# Fitting an antibody to the charged surface of CopZ

A surface rich in lysine and arginine poses an awkward chemical problem. Its side chains are flexible and well hydrated, so a binder that covers them must compensate for the water it displaces. The site considered here, on the bacterial copper chaperone CopZ, mixed such charges with acidic and nonpolar groups across a helix and neighbouring strands.

Target sequence: MERVELAVKGMHCENCVASVTQALKAINGVKLARVSLENEQADVTYDPSKTSLQALKDAVEAAGYQVAS

Starting antibody Fv: VH: QVQLQQSGPGLVKPSQTLSLTCGISGDSISGSFHAWNWLRQSPSRGLEWLGRTLYYYKWYNDYAVSMKSRITINPDTSRNQFSLQLNSVTPEDTAVYYCARDLDDDDLPPLTGMDVWGRGTLVTVSS VL: QSVLTQPPSASGTPGQRVTISCSGSSSNFANAEINWYQQVPGKPPKLLIYYNNKRLSGVSDRFSGSKSGTSASLAISGLQSEDEADYYCEAVDYSNYADVFGGGTKLTVL

Co-folded model of the target and the binder:
């Protein structure tokens, strides 16, 4: 298991938090996804043998939000 | 074999702080991917979730929206327990208080159902 | 703020099949996973079904769960007198990570 913090831009409401959370938790290998509107970030615990940092970024972007750095 | 053992006073005066502790045996509060919850139950409001603490390489706390201004849940890894503090209580906080553990299913996301429960502690808020 | 609605009571006779419904009023409920608990008087709740339809190890296969859109159901087949209890549904609101419980359903076995 590995942990990463993604900087997520474009979240303005609690429905955005739910959308990003659901996009991340749907990925096989994501064990925990915690999204903070206040901190503009997604904190993700995942199995690197099942998924990747790029897959996490792609899912957030496919949900309509930008991942910075 | 996981068991939760609750302790704390059964009577609290209005405006004071309700404090309870849940001891964990047969499991580790930080050594597993479980979440650790406090709930309460009263005849007038039924079963209410109050909050949780969980460890995934970092501690996370979640609180019921109605409780956020009054509630604190703290893990204690050295004693393998977690506490509830509820400030500024009124008679409406009279309830049976439970602690409970979320199950960990390897094939599922977290925050699933609560598979282990404490026995409950009646806390009465009265003058 | 999410609300889960259950009928306050249900009844059946031994051997019958009974269903207990749980419905939510928000779009977040449509994507939520539902858990079901049984509570016998004087005891804490006992988990039966989690993640909509998964049965906890040791729970009788007479209990089953399903979810469709904004409604979920607990079904109890081959009803027995020991099934007389309160039943609660529960879900996580992923907009704030808070749990929400239904008001409970008192099942009477006639």
């Amino acid at each position: 298991m590995e942990r990463v913090e993604l900087a997520v831009k474009g979240m303005h409401c609690e429905n955005c938090v739910a959308s990003v959370t659901q996009a991340l938790k749907a990925i096989n290998g994501v064990k925990l996804a915690r999204v903070s509107l206040e901190n503009e970030q997604a904190d993700v615990t995942y199995d690197p043998s099942k998924t990747s940092l790029q897959a996490l970024k792609d899912a957030v972007e496919a949900a309509g939000y930008q991942v910075a750095s | 074999q996981v068991q939760l053992q609750q302790s704390g006073p059964g009577l609290v005066k209005p405006s004071q702080t309700l404090s309870l502790t849940c001891g964990i045996s047969g499991d580790s509060i930080s050594g597993s991917f479980h979440a650790w919850n406090w709930l309460r139950q009263s005849p007038s409001r039924g079963l209410e979730w109050l909050g949780r603490t969980l460890y995934y390489y970092k501690w996370y706390n979640d609180y019921a929206v109605s409780m956020k201004s009054r509630i604190t849940i703290n893990p204690d890894t050295s004693r393998n327990q977690f506490s509830l503090q509820l400030n500024s209580v009124t008679p409406e906080d009279t309830a049976v208080y439970y602690c409970a553990r979320d199950l960990d299913d390897d094939d599922l996301p977290p925050l699933t159902g609560m598979d282990v429960w404490g026995r409950g502690t009646l806390v009465t808020v009265s003058s | 703020q999410s609300v889960l609605t259950q009928p306050p009571s249900a009844s059946g006779t031994p051997g019958q099949r009974v269903t207990i419904s749980c419905s939510g009023s928000s779009s977040n409920f449509a994507n939520a996973e539902i858990n079901w608990y049984q509570q016998v008087p004087g005891k804490p709740p006992k988990l039966l079904i989690y993640y909509n339809n998964k049965r906890l190890s040791g729970v009788s296969d007479r209990f089953s769960g399903s979810k469709s859109g904004t409604s979920a159901s607990l079904a109890i087949s081959g009803l027995q007198s020991e099934d007389e209890a309160d039943y609660y549904c529960e879900a996580v609101d992923y907009s704030n990570y808070a749990d929400v419980f239904g008001g409970g359903t008192k099942l009477t076995v006639l």

The structures and effects described below are model predictions, and none has been checked by experiment. Residues are numbered sequentially along each chain, without an antibody numbering scheme. Each mutant was built from and compared with the baseline, the best design up to that point.

## The light-chain loops and the target helix

Light-chain N31F was predicted to be harmful. The asparagine in CDR-L1 had rested against target Q22, and phenylalanine did the same, while light-chain Y94 lost contact with target A18. The larger ring may have disturbed its surroundings without finding a new partner.

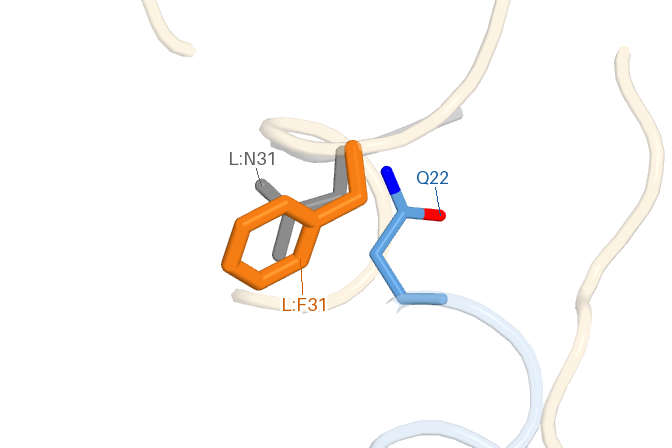
Light-chain N31F beside target Q22, with the old side chain in gray, the new one in orange and target residues in blue. Here and below, any dashes link polar atoms that lie close in one sampled model; the text counts only contacts that most of the models share.

With light-chain Y94K, computed binding went down. This CDR-L3 tyrosine had lain across target A18, T21 and K25, whereas lysine found no lasting contact. The salt bridge from light-chain E33 to target K25 also disappeared. A flexible cation was probably a poor substitute for a broad ring, especially beside another lysine.

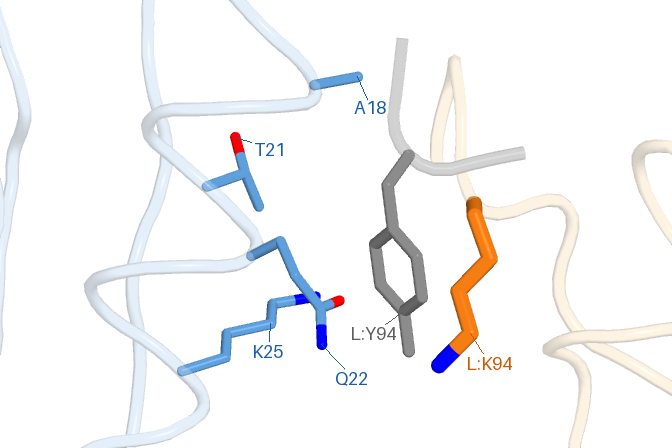
Light-chain Y94K with target A18, T21, Q22 and K25.

## Around the target strands and the adjoining helix

Heavy-chain L111Y made the modelled interaction stronger and entered the baseline. Leucine at this CDR-H3 position had only grazed target R34, but tyrosine formed a hydrogen bond with it. A close approach between heavy-chain R52 and target R34, both positive, also vanished. Giving the target arginine a polar partner plausibly explained the gain.

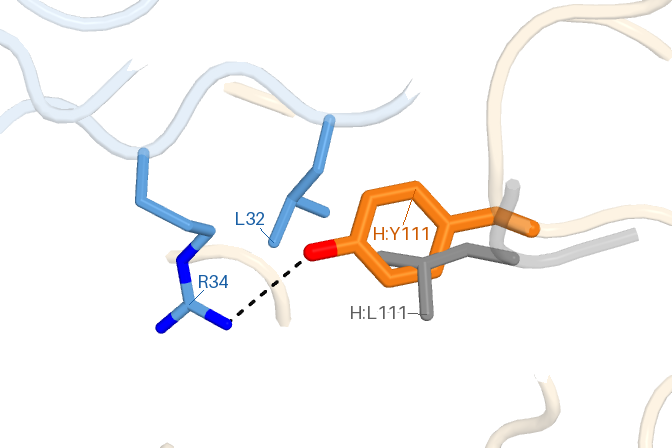
Heavy-chain L111Y with target L32 and R34.

Heavy-chain Y55V, in CDR-H2, was inferior by the score. Neither side chain touched the target consistently, yet heavy-chain Y56 lost its packing against target K31 and L32, and heavy-chain F33 parted from target M1. The tyrosine may have worked indirectly, holding nearby binder residues in position.

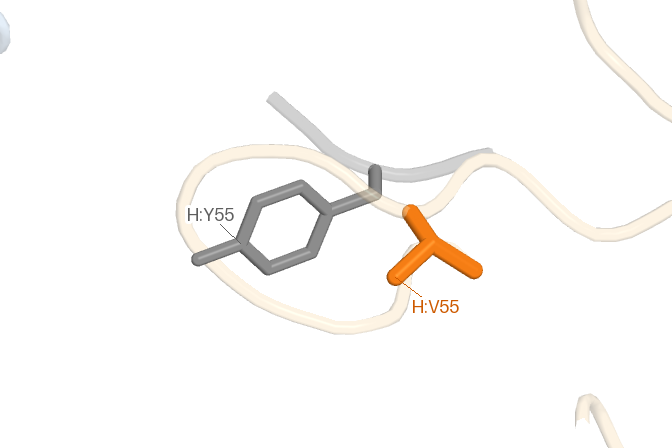
Heavy-chain Y55V, with no target residue near enough to be drawn.

Heavy-chain Y60A was predicted to be damaging. The CDR-H2 tyrosine had contacted target L32, R34 and D43 and hydrogen-bonded to D43, whereas alanine scarcely reached R34. Truncation removed both a packing surface and a polar group, so their separate contributions remained unknown.

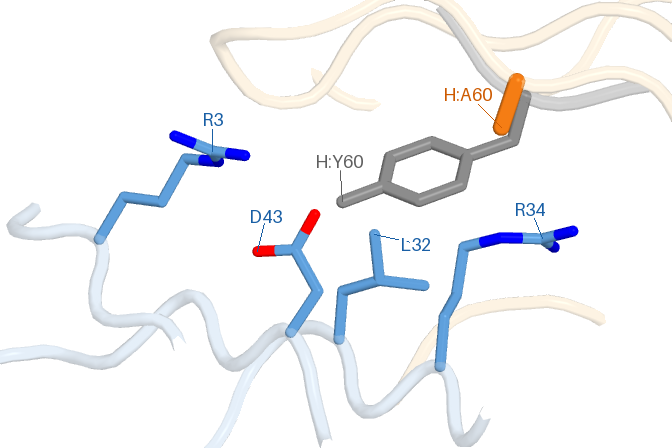
Heavy-chain Y60A with target R3, L32, R34 and D43.

Computed binding fell sharply with light-chain Y94V. In this baseline, the tyrosine had covered target T21, Q22 and K25, of which valine retained only K25. Nearby, light-chain S95 lost target E14, and light-chain Y97 lost its contact with target V17 and its hydrogen bond to T21. Together with the lysine mutant, this suggested that the ring helped seat the whole loop on the helix.

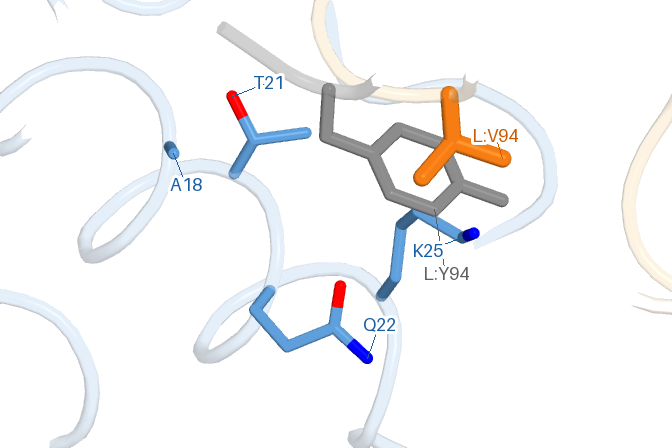
Light-chain Y94V with target A18, T21, Q22 and K25.

## The loops near target K31 and L32

The pairing of heavy-chain P110V with light-chain N31L was predicted to be advantageous, and both mutations were carried forward. Valine kept the proline's contact with target L32 and added backbone hydrogen bonds with target K25 and K31. Adjacent heavy-chain P109 settled against those same lysines. The light-chain leucine, like the asparagine in this baseline, only skimmed the target.

Proline lacks a backbone NH and restricts loop geometry, so replacing it may have let CDR-H3 pair with the target backbone. Because the mutations arrived together, however, neither could be credited alone.

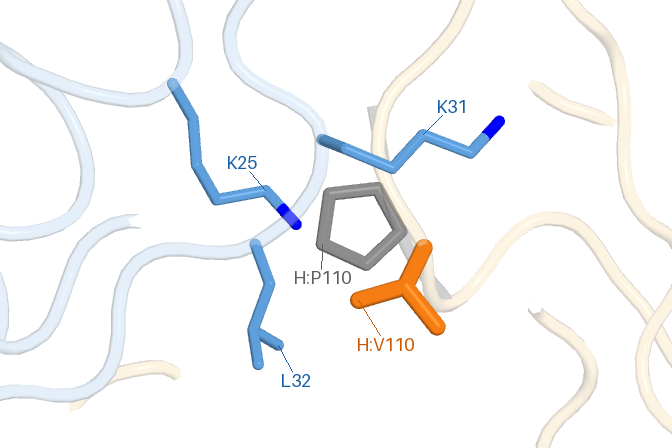
Heavy-chain P110V with target K25, K31 and L32.

Heavy-chain L54M/K58H left computed binding about the same and was not retained. Methionine sat more fully against target L32 than leucine had. Histidine preserved the lysine's contact with target R3 without the close pairing of positive charges. These apparently favourable changes in CDR-H2 brought no net benefit, and the contacts did not reveal why.

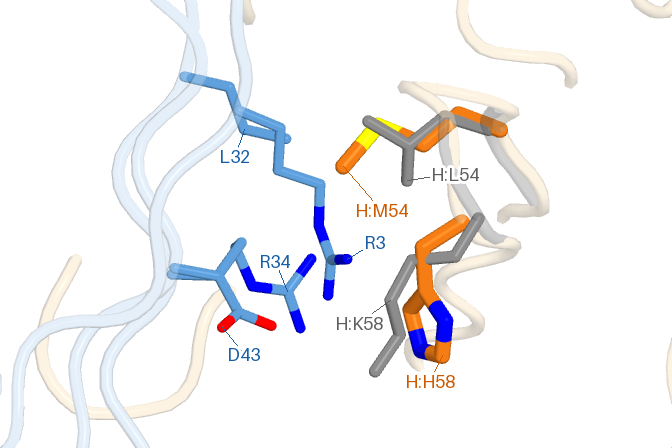
Heavy-chain L54M/K58H with target R3, L32, R34 and D43.

Heavy-chain D106L was predicted to be harmless, and the baseline stayed as it was. Aspartate and leucine alike only brushed target K31 and K50. This CDR-H3 carboxylate had formed no salt bridge, which may explain why its charge was dispensable.

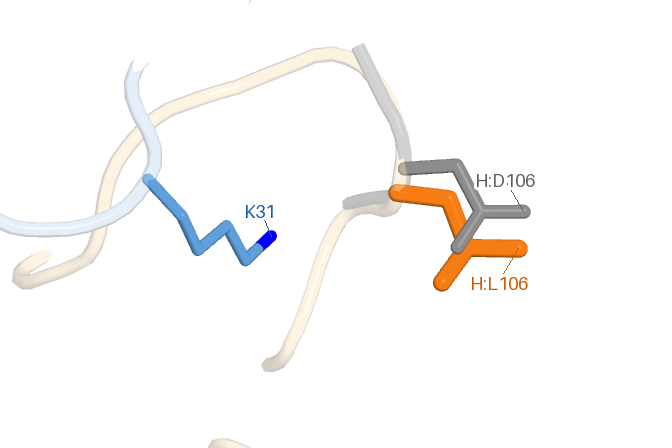
Heavy-chain D106L beside target K31.

With heavy-chain D104L/P109L, the modelled interaction became much weaker. Replacing the aspartate abolished its salt bridge to target K31, while the leucine replacing proline kept contact with K31 but lost target K25. Between these positions, heavy-chain D105 and L108 lost backbone hydrogen bonds to target K31, and heavy-chain D107 lost a salt bridge to target K50. The loop's polar network seemed to have unravelled, whether through lost charge, lost proline rigidity or both.

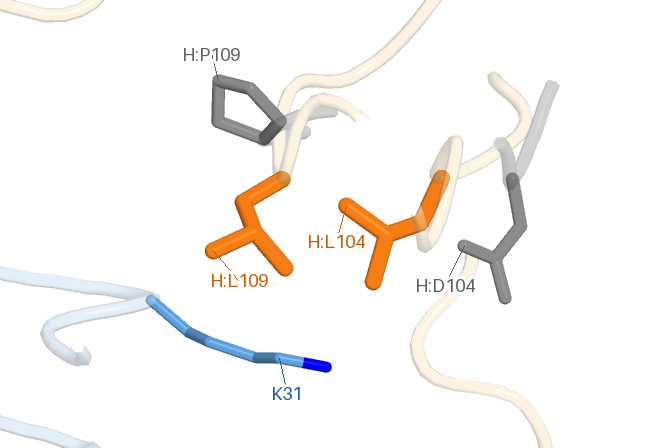
Heavy-chain D104L/P109L near target K31, with the old binder superimposed on the new pose.

## Along CDR-L3 and CDR-H3

Light-chain S95G was predicted to be tolerated, but it offered no gain and was not kept. Serine had leaned on target E14, while glycine made only glancing contact with E14, V17 and A18. The salt bridge between heavy-chain D107 and target K50 also lapsed, suggesting that neither it nor the serine contact was essential.

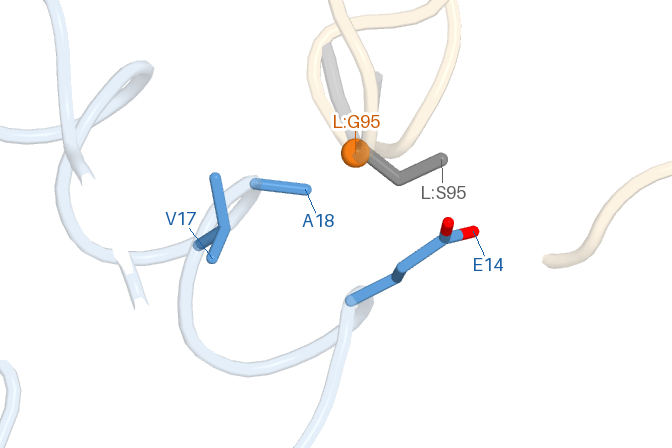
Light-chain S95G with target E14, V17 and A18.

Combining heavy-chain V110P with light-chain N28I lowered computed binding. The restored proline still touched target L32, but the backbone hydrogen bonds with target K25 and K31 were gone. Isoleucine also gave up the asparagine's marginal contact with target Q22. The result fitted the proposed backbone pairing, although a second mutation again prevented a clean assignment.

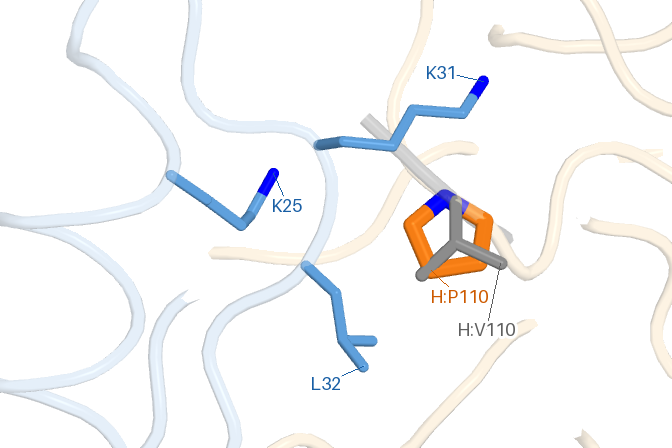
Heavy-chain V110P with target K25, K31 and L32.

Heavy-chain V110T was roughly level by the score, so valine stayed. Threonine preserved the backbone hydrogen bonds and the packing against target L32, and added a hydrogen bond to the backbone of target K31. Both residues are beta-branched and carry a backbone NH, features that probably mattered more than the hydroxyl. A new hydrogen bond can merely repay the cost of removing water.

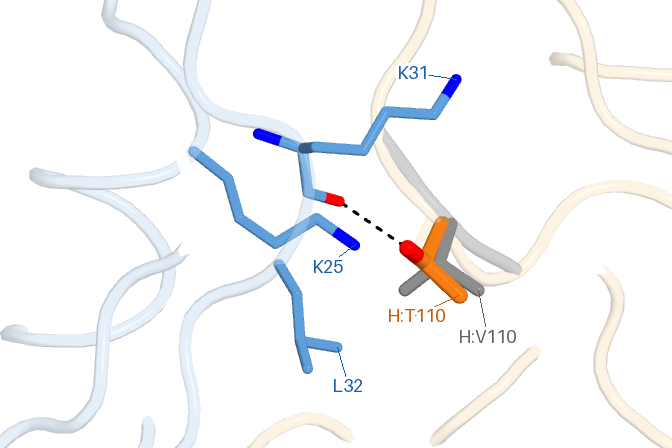
Heavy-chain V110T with target K25, K31 and L32.

Light-chain Y97W was predicted to be severely damaging. Tyrosine had fitted against target V17, T21 and R34, hydrogen-bonding to T21 and to the backbone of A33 and V35. Tryptophan lay against target A33 and R34 but made none of those bonds, and light-chain Y94 lost contact with target A18 and Q22. Aromatic character alone appeared insufficient where tyrosine's shape and hydroxyl had matched the site.

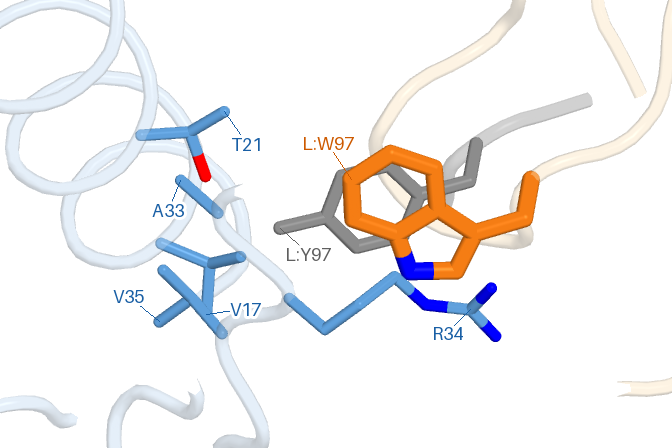
Light-chain Y97W with target V17, T21, A33, R34 and V35.

## CDR-H2 against the target sheet

Heavy-chain Y56D was predicted to be helpful and became part of the baseline. Tyrosine had rested on target K31, L32 and T45. Aspartate kept the L32 and T45 contacts, hydrogen-bonded to T45, and engaged target R3 through a salt bridge and a backbone hydrogen bond.

Its neighbours adjusted too. Heavy-chain F33 met target K31 and T45, and heavy-chain Y60 hydrogen-bonded to target R3, while heavy-chain Y57 let go of target M1 and T45. A carboxylate probably suited this spot because target R3 lay close to the like charge of heavy-chain K58.

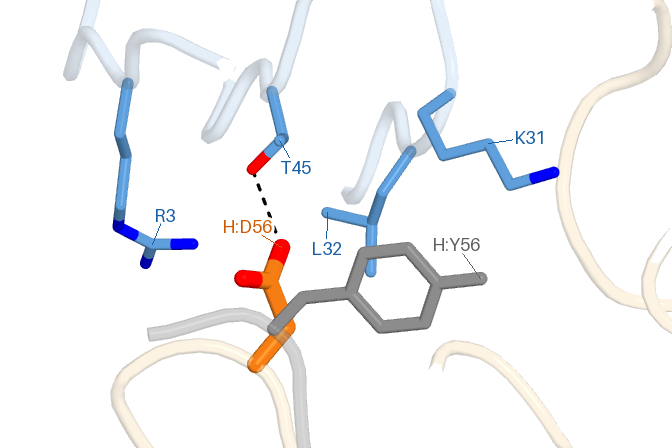
Heavy-chain Y56D with target R3, K31, L32 and T45.

## The interface as a whole

The best design combined heavy-chain Y56D/P110V/L111Y with light-chain N31L. It was far superior to the start by the score, and its interface was predicted with confidence.

Final sequence: VH: QVQLQQSGPGLVKPSQTLSLTCGISGDSISGSFHAWNWLRQSPSRGLEWLGRTLYDYKWYNDYAVSMKSRITINPDTSRNQFSLQLNSVTPEDTAVYYCARDLDDDDLPVYTGMDVWGRGTLVTVSS VL: QSVLTQPPSASGTPGQRVTISCSGSSSNFALAEINWYQQVPGKPPKLLIYYNNKRLSGVSDRFSGSKSGTSASLAISGLQSEDEADYYCEAVDYSNYADVFGGGTKLTVL

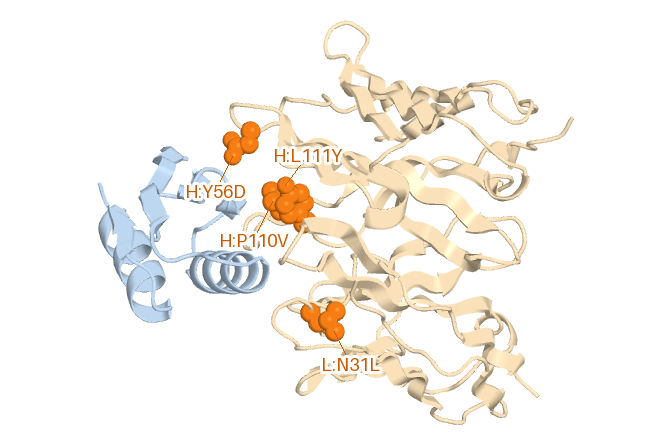
The whole final complex, with the target in pale blue, the binder in pale orange and side chains that differ from the start as orange spheres.

On CopZ's basic surface, the predictions favoured precisely placed carboxylates: heavy-chain D56 met target R3, and heavy-chain D104 met target K31, although D104 was changed only in a double mutant. Heavy-chain D62 and light-chain E33 formed salt bridges with target R34 and K25, respectively, but were never varied.

They also favoured tyrosines at heavy-chain 60 and 111 around target R34, at light-chain 94 over the helix, and at light-chain 97 between helix and strand. At heavy-chain 110, valine and threonine served about equally, apparently by offering a backbone able to pair with target K31. Heavy-chain 106 and light-chain 95 appeared more forgiving.

The predictions argued against swapping the contacting tyrosines for small or charged residues, enlarging light-chain 97 to tryptophan or light-chain 31 to phenylalanine, and shrinking heavy-chain Y55. They likewise discouraged CDR-H3 changes that broke the hydrogen bonds around target K31, probably including proline at heavy-chain 110.